Client: A phenylalanine on a helix, with a tryptophan beside it, marks the site I am interested in. The target is HypA from Gemmatimonadota, a nickel metallochaperone for hydrogenase maturation, and the binder is a nanobody.

Target sequence: MHEMSLALEVCRIAKRHVSREQLEQIVEVGIEVGDQSGVEPDSLEFWLESMLTTPPFKQGRPVITRVRGDVLRVSYLEVDDGRPDD

Starting nanobody: QVQLVESGGGVVQPGRSLRLSCAASGFTSSIDVMGWYRQAPGKQRELVALINSNTGNTYYADSVKGRFTISRDNSKNTMYLQMNSLKPEDTAVYYCAKDWLGEDLTIRAVWGQGTQVTVSS

Consultant: Those are target F46 and W47. I number each chain sequentially, without an antibody numbering scheme. Every structure and outcome here is a prediction, with no affinity measurement behind it. Each mutant is built on the running best and compared with it, beginning with your starting nanobody.

Client: What does T58K, in CDR2, do?

Consultant: It is predicted to be harmless, with no gain. Both threonine and lysine only graze target F46, so the added length and positive charge probably have little to act on. The running best keeps T58.

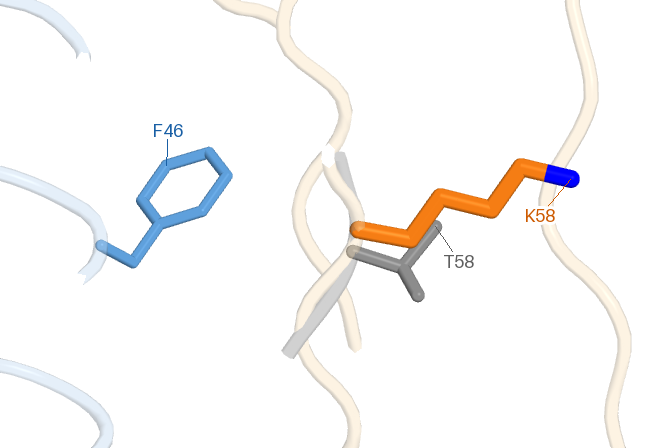
T58K beside target F46, with the old side chain in gray, the new one in orange and the target in blue. In every panel, a dashed line is a polar contact in that particular model; the text follows the consensus of the predictions, so the two can differ.

Client: And L50R, also in CDR2?

Consultant: Predicted affinity is lower. Binder L50 rests against target F46 and W47, whereas the arginine mutant cannot be placed reliably on the target. A long, charged side chain is likely a poor substitute for leucine against these hydrophobic rings. L50 stays.

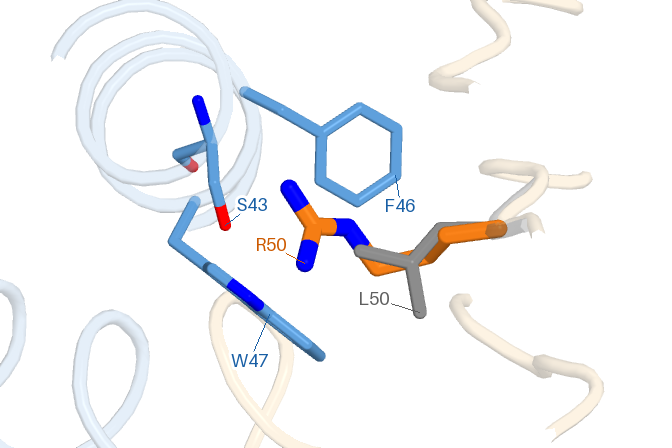
L50R laid onto the earlier design's pose, with target S43, F46 and W47.

Client: How does V33I fare in CDR1?

Consultant: Predicted affinity is about the same. Binder V33 sits against target F46 and W47, and isoleucine keeps both contacts while also reaching target S50. There seems to be room for one more carbon, but no clear reward for it, so valine stays.

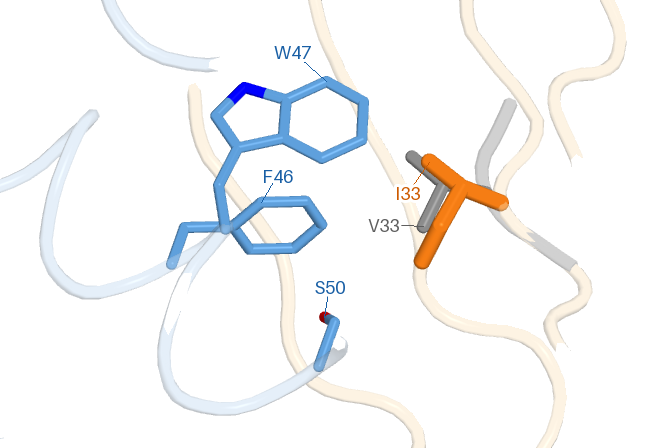
V33I with target F46, W47 and S50.

Client: What about V33F?

Consultant: That is computed to be unfavorable. Valine's fit against target F46 and W47 gives way to an uncertain binding arrangement. Phenylalanine is hydrophobic like valine and isoleucine, so I infer that the size or shape of its rigid ring is the difficulty. It is not kept.

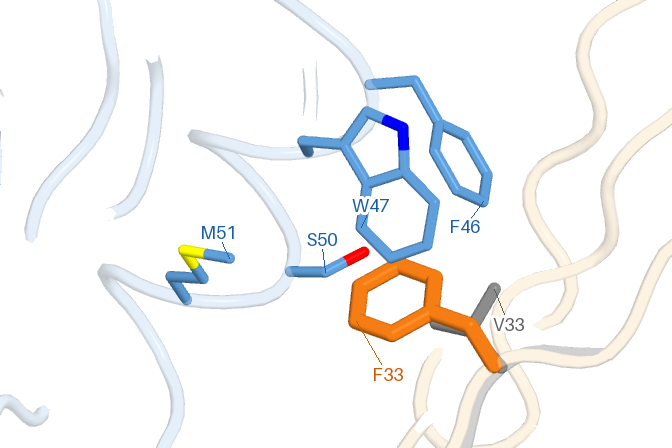
V33F laid onto the earlier design's pose, with target F46, W47, S50 and M51.

Client: Back in CDR2, what happens with L50I?

Consultant: It is predicted to be harmful. Leucine lies against target F46 and W47, but its isomer yields no dependable model of the complex. Isoleucine branches closer to the backbone and may not meet the rings in the same way. Taken with the arginine result, this suggests that the position needs shape as well as hydrophobicity. Leucine remains.

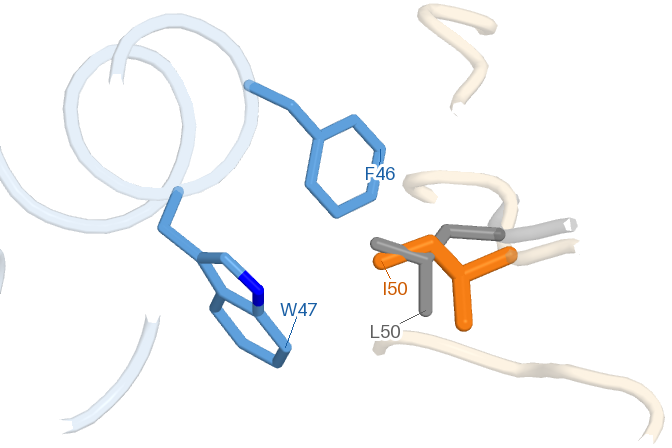
L50I with target F46 and W47.

Client: And N57D, in the same loop?

Consultant: Predicted affinity is lower. Binder N57 contacts target F46 and hydrogen-bonds to target E49, while the aspartate mutant has no convincing placement. Aspartate is nearly the same size, but it loses the amide's hydrogen-bond donor and would put a negative charge near a glutamate, a plausible cause. The starting design is still the running best.

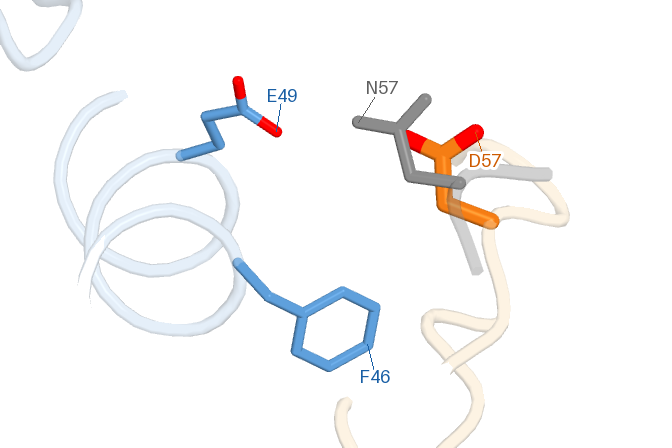
N57D with target F46 and E49.

Client: What does I31F do in CDR1?

Consultant: Predicted affinity is much higher. Isoleucine only brushes target M51 and T54, whereas phenylalanine settles against target W47, S50, M51 and T54. The broad ring appears to cover a partly hydrophobic surface that isoleucine hardly reaches. Elsewhere, binder E103 gains contact with target P55, and binder D99 loses its packing against target W47. This mutant becomes the running best.

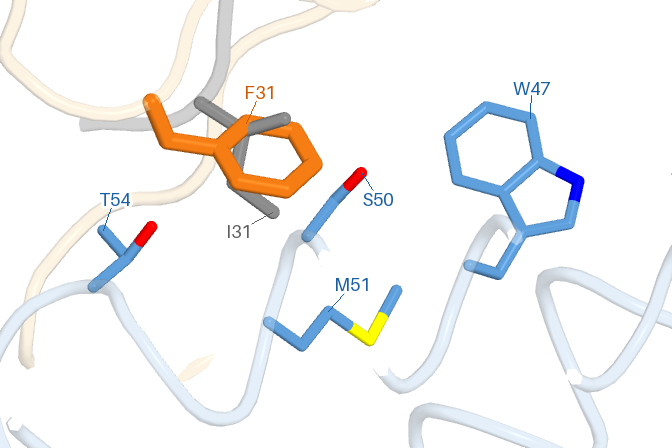
I31F with target W47, S50, M51 and T54.

Client: How about Y59N, in CDR2?

Consultant: It is computed to be strongly unfavorable. Binder Y59 spreads across target D42, S43 and F46, and with asparagine there the complex is no longer modelled with confidence. A short amide probably cannot replace a ring that covers both target F46 and its polar neighbors. Tyrosine stays.

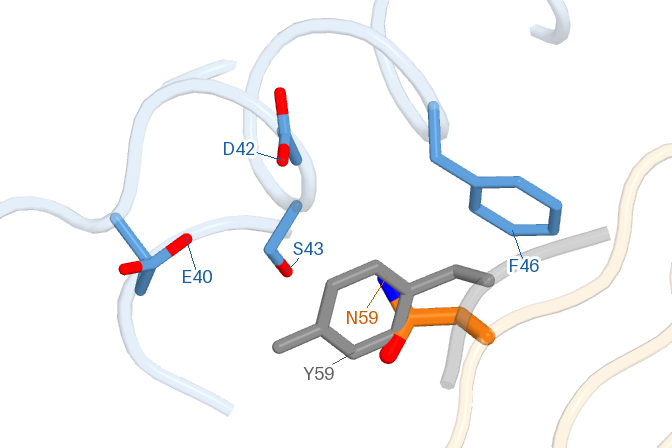
Y59N with target E40, D42, S43 and F46.

Client: Moving to CDR3, what about W100F?

Consultant: This is predicted to be helpful. Neither the tryptophan nor the smaller phenylalanine touches the target consistently, and binder framework residue Y37 loses its contact with target M1. The contacts do not explain the gain. The mutation is carried forward, making I31F+W100F the running best.

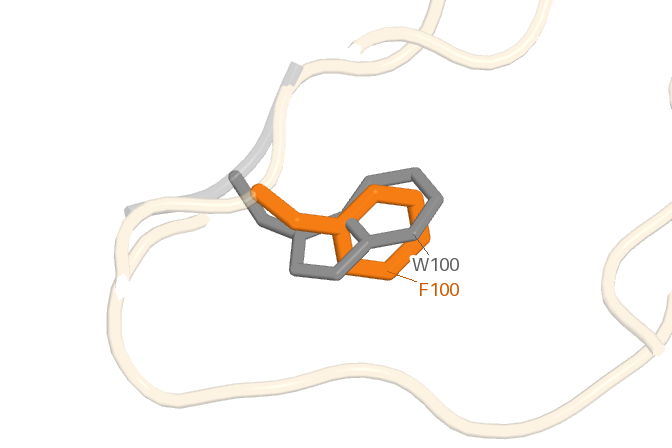
W100F, with no target residue close enough to be drawn.

Client: What does V33H do on that background?

Consultant: Predicted affinity is much lower. Valine offers a compact, nonpolar surface to target F46 and W47, and the histidine mutant has no trustworthy pose. Its ring is both bulkier and more polar, and either property could work against it here. Valine is retained.

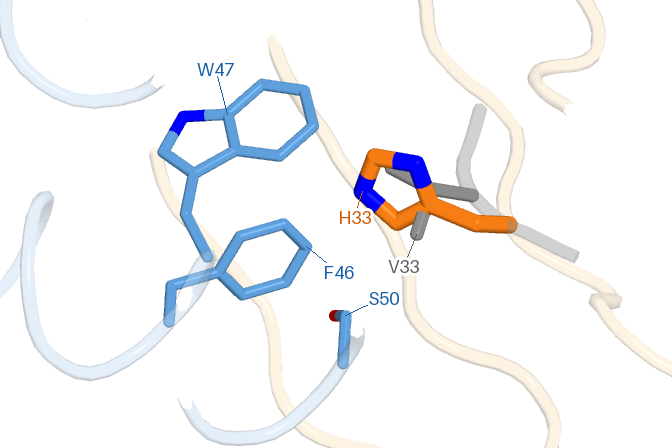
V33H with target F46, W47 and S50.

Client: And N57S, in CDR2?

Consultant: It is computed to be neutral. Like asparagine, serine touches target F46 and hydrogen-bonds to target E49. Set beside the aspartate result, this suggests that a small, uncharged hydrogen-bond donor is what suits the position. With no clear gain, N57 stays.

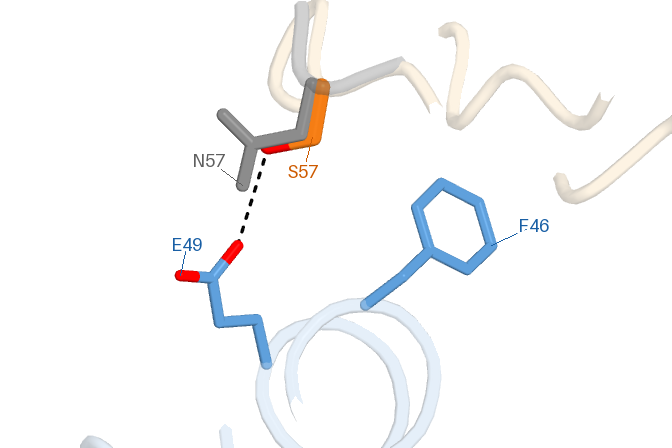
N57S with target F46 and E49.

Client: What is the outcome for V33Y?

Consultant: It is predicted to be very harmful. Where valine nestles against target F46 and W47, tyrosine leaves the binder without a reliable placement. Phenylalanine, histidine and tyrosine all fare poorly while isoleucine is tolerated, which points to a space unsuited to rings. The running best is unchanged.

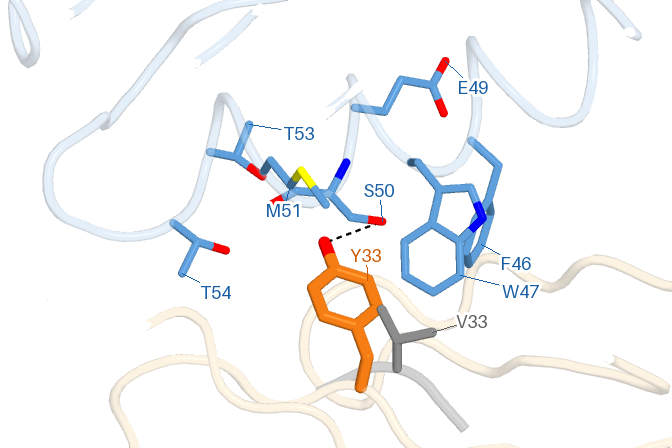
V33Y with target F46, W47, E49, S50, M51, T53 and T54.

Client: How does E103I, in CDR3, compare?

Consultant: Predicted affinity is essentially unchanged. Binder E103 makes a backbone hydrogen bond to target K15 and leans on target P55. Isoleucine gives up that bond but contacts both P55 and P56 in a target loop, and binder D99 regains its packing against target W47. The losses and gains may simply cancel. E103 stays.

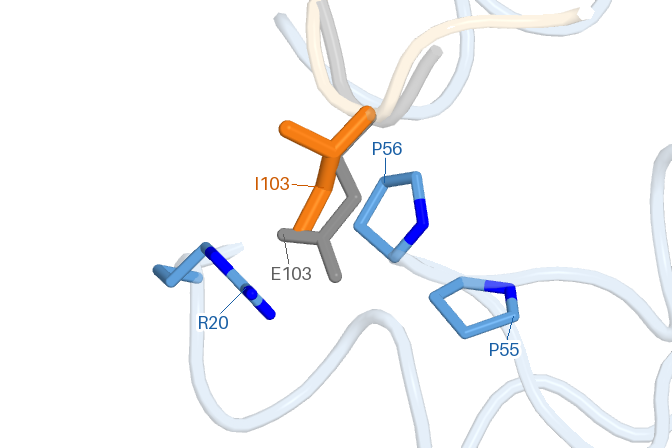
E103I with target R20, P55 and P56.

Client: And D99H, also in CDR3?

Consultant: That is computed to be favorable. In the running best, aspartate only skims target W47, whereas histidine lies against both target M4 and W47. Binder framework residue L47 also picks up a contact with target M1. A largely uncharged side chain plausibly suits these hydrophobic neighbors better than a carboxylate, which is costly to take out of water. The running best is now I31F+W100F+D99H.

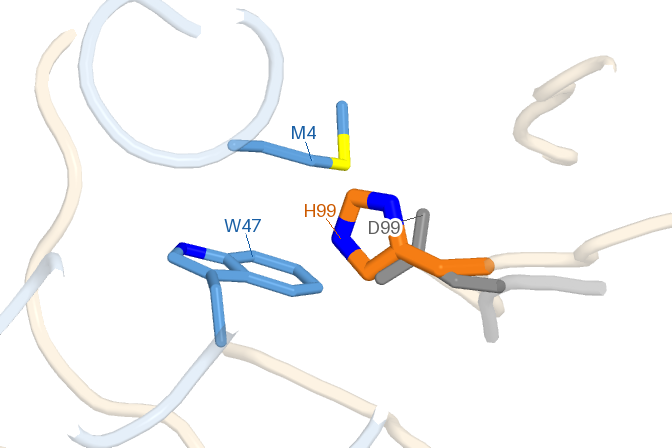
D99H with target M4 and W47.

Client: What happens with N52P, in CDR2?

Consultant: Predicted affinity is far lower. Binder N52 touches target F46 and hydrogen-bonds to target S50, and no credible complex emerges with proline. Proline's side chain cannot make that bond, and it also constrains the backbone, so a lost bond or a distorted loop could be responsible. Asparagine is kept.

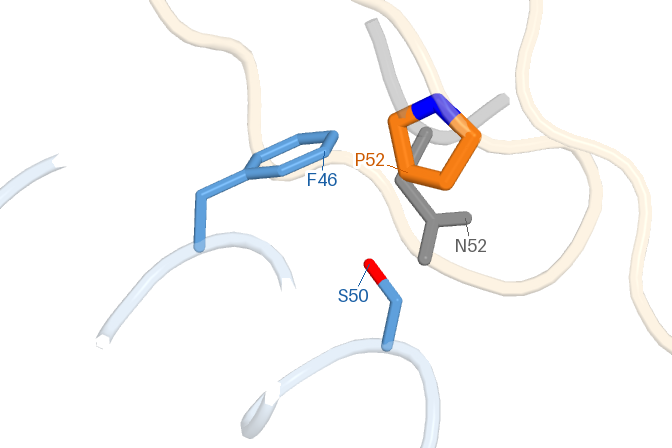
N52P with target F46 and S50.

Client: What about F31N, in CDR1?

Consultant: It is computed to be unfavorable. Phenylalanine covers target W47, S50, M51 and T54, while asparagine makes only glancing contact with target T53 and T54. Binder L47 also loses target M1. Both isoleucine and asparagine fall short of phenylalanine, which supports the idea that a large hydrophobic face matters here. F31 remains.

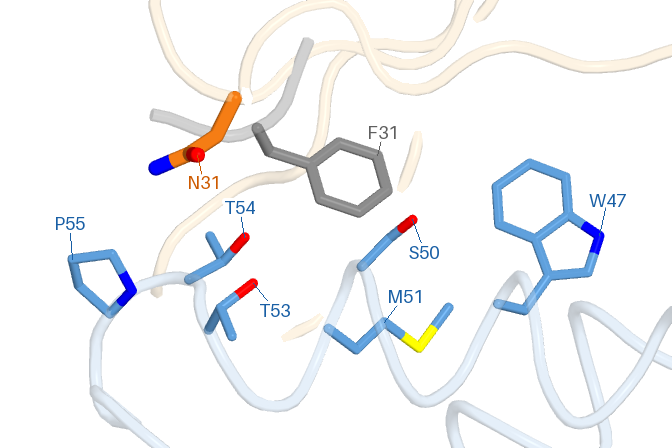
F31N with target W47, S50, M51, T53, T54 and P55.

Client: And V33E?

Consultant: The mutation is predicted to be severely harmful. Valine's contacts with target F46 and W47 have no counterpart I can describe, because the mutant's pose is too uncertain. Glutamate would probably push a charge against the two rings, in a space that seems to prefer compact aliphatic side chains. Valine stays.

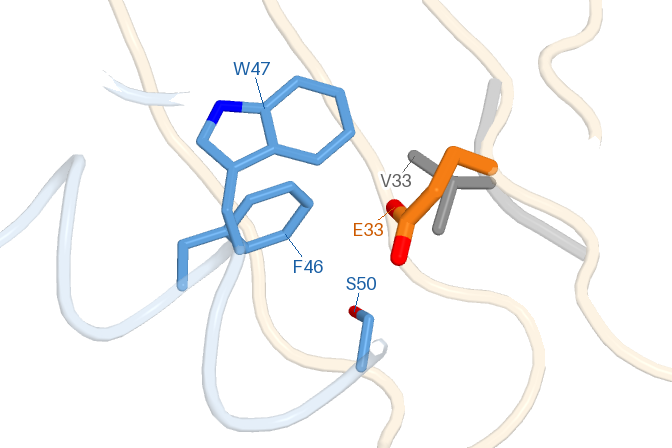
V33E with target F46, W47 and S50.

Client: How does H99N fare in CDR3?

Consultant: It is predicted to be harmless, though no better. Histidine contacts target M4 and W47, while asparagine keeps only W47, and binder L47 loses target M1. Since this costs little, the methionine contacts may not be why histidine improves on aspartate. Removing the negative charge is an explanation that fits all three residues. H99 is retained.

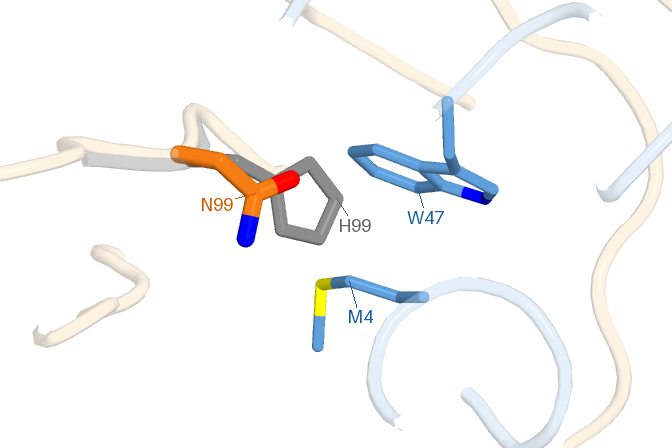
H99N with target M4 and W47.

Client: Which design is best overall?

Consultant: It is I31F+W100F+D99H, whose predicted affinity is much higher than that of the start. Its interface is modelled with moderate confidence.

Final sequence: QVQLVESGGGVVQPGRSLRLSCAASGFTSSFDVMGWYRQAPGKQRELVALINSNTGNTYYADSVKGRFTISRDNSKNTMYLQMNSLKPEDTAVYYCAKHFLGEDLTIRAVWGQGTQVTVSS

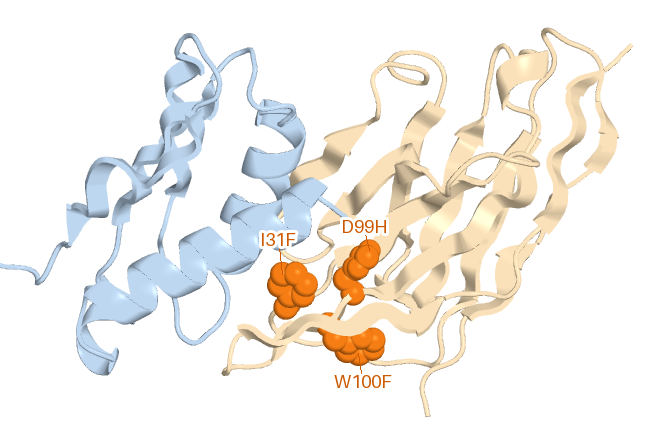
The whole final complex, with the target in pale blue, the binder in pale orange and the side chains changed by I31F+W100F+D99H as orange spheres.

Client: So what does this target want from a binder?

Consultant: The predictions favor a close, mostly hydrophobic fit around target F46 and W47. On the binder, that means valine or isoleucine at 33, leucine at 50 and tyrosine at 59. Phenylalanine at 31 extends the covered surface toward target M51 and T54 and gives the largest predicted gain.

Around that core, they favor uncharged polar side chains: asparagine at binder 52 for target S50, asparagine or serine at 57 for target E49, and histidine or asparagine at 99 beside target W47. Phenylalanine is preferred to tryptophan at binder 100 for no evident reason, and there is some freedom at 58 and 103. In the final model, binder L105 lies against target C11 and R12, and binder I107 against target M4 and L8, although no mutant tests either.

The changes to avoid on the binder, by these predictions, are a ring or a negative charge at 33, arginine or even isoleucine at 50, aspartate at 57 or 99, proline at 52, and trading the ring at 31 or 59 for a small amide.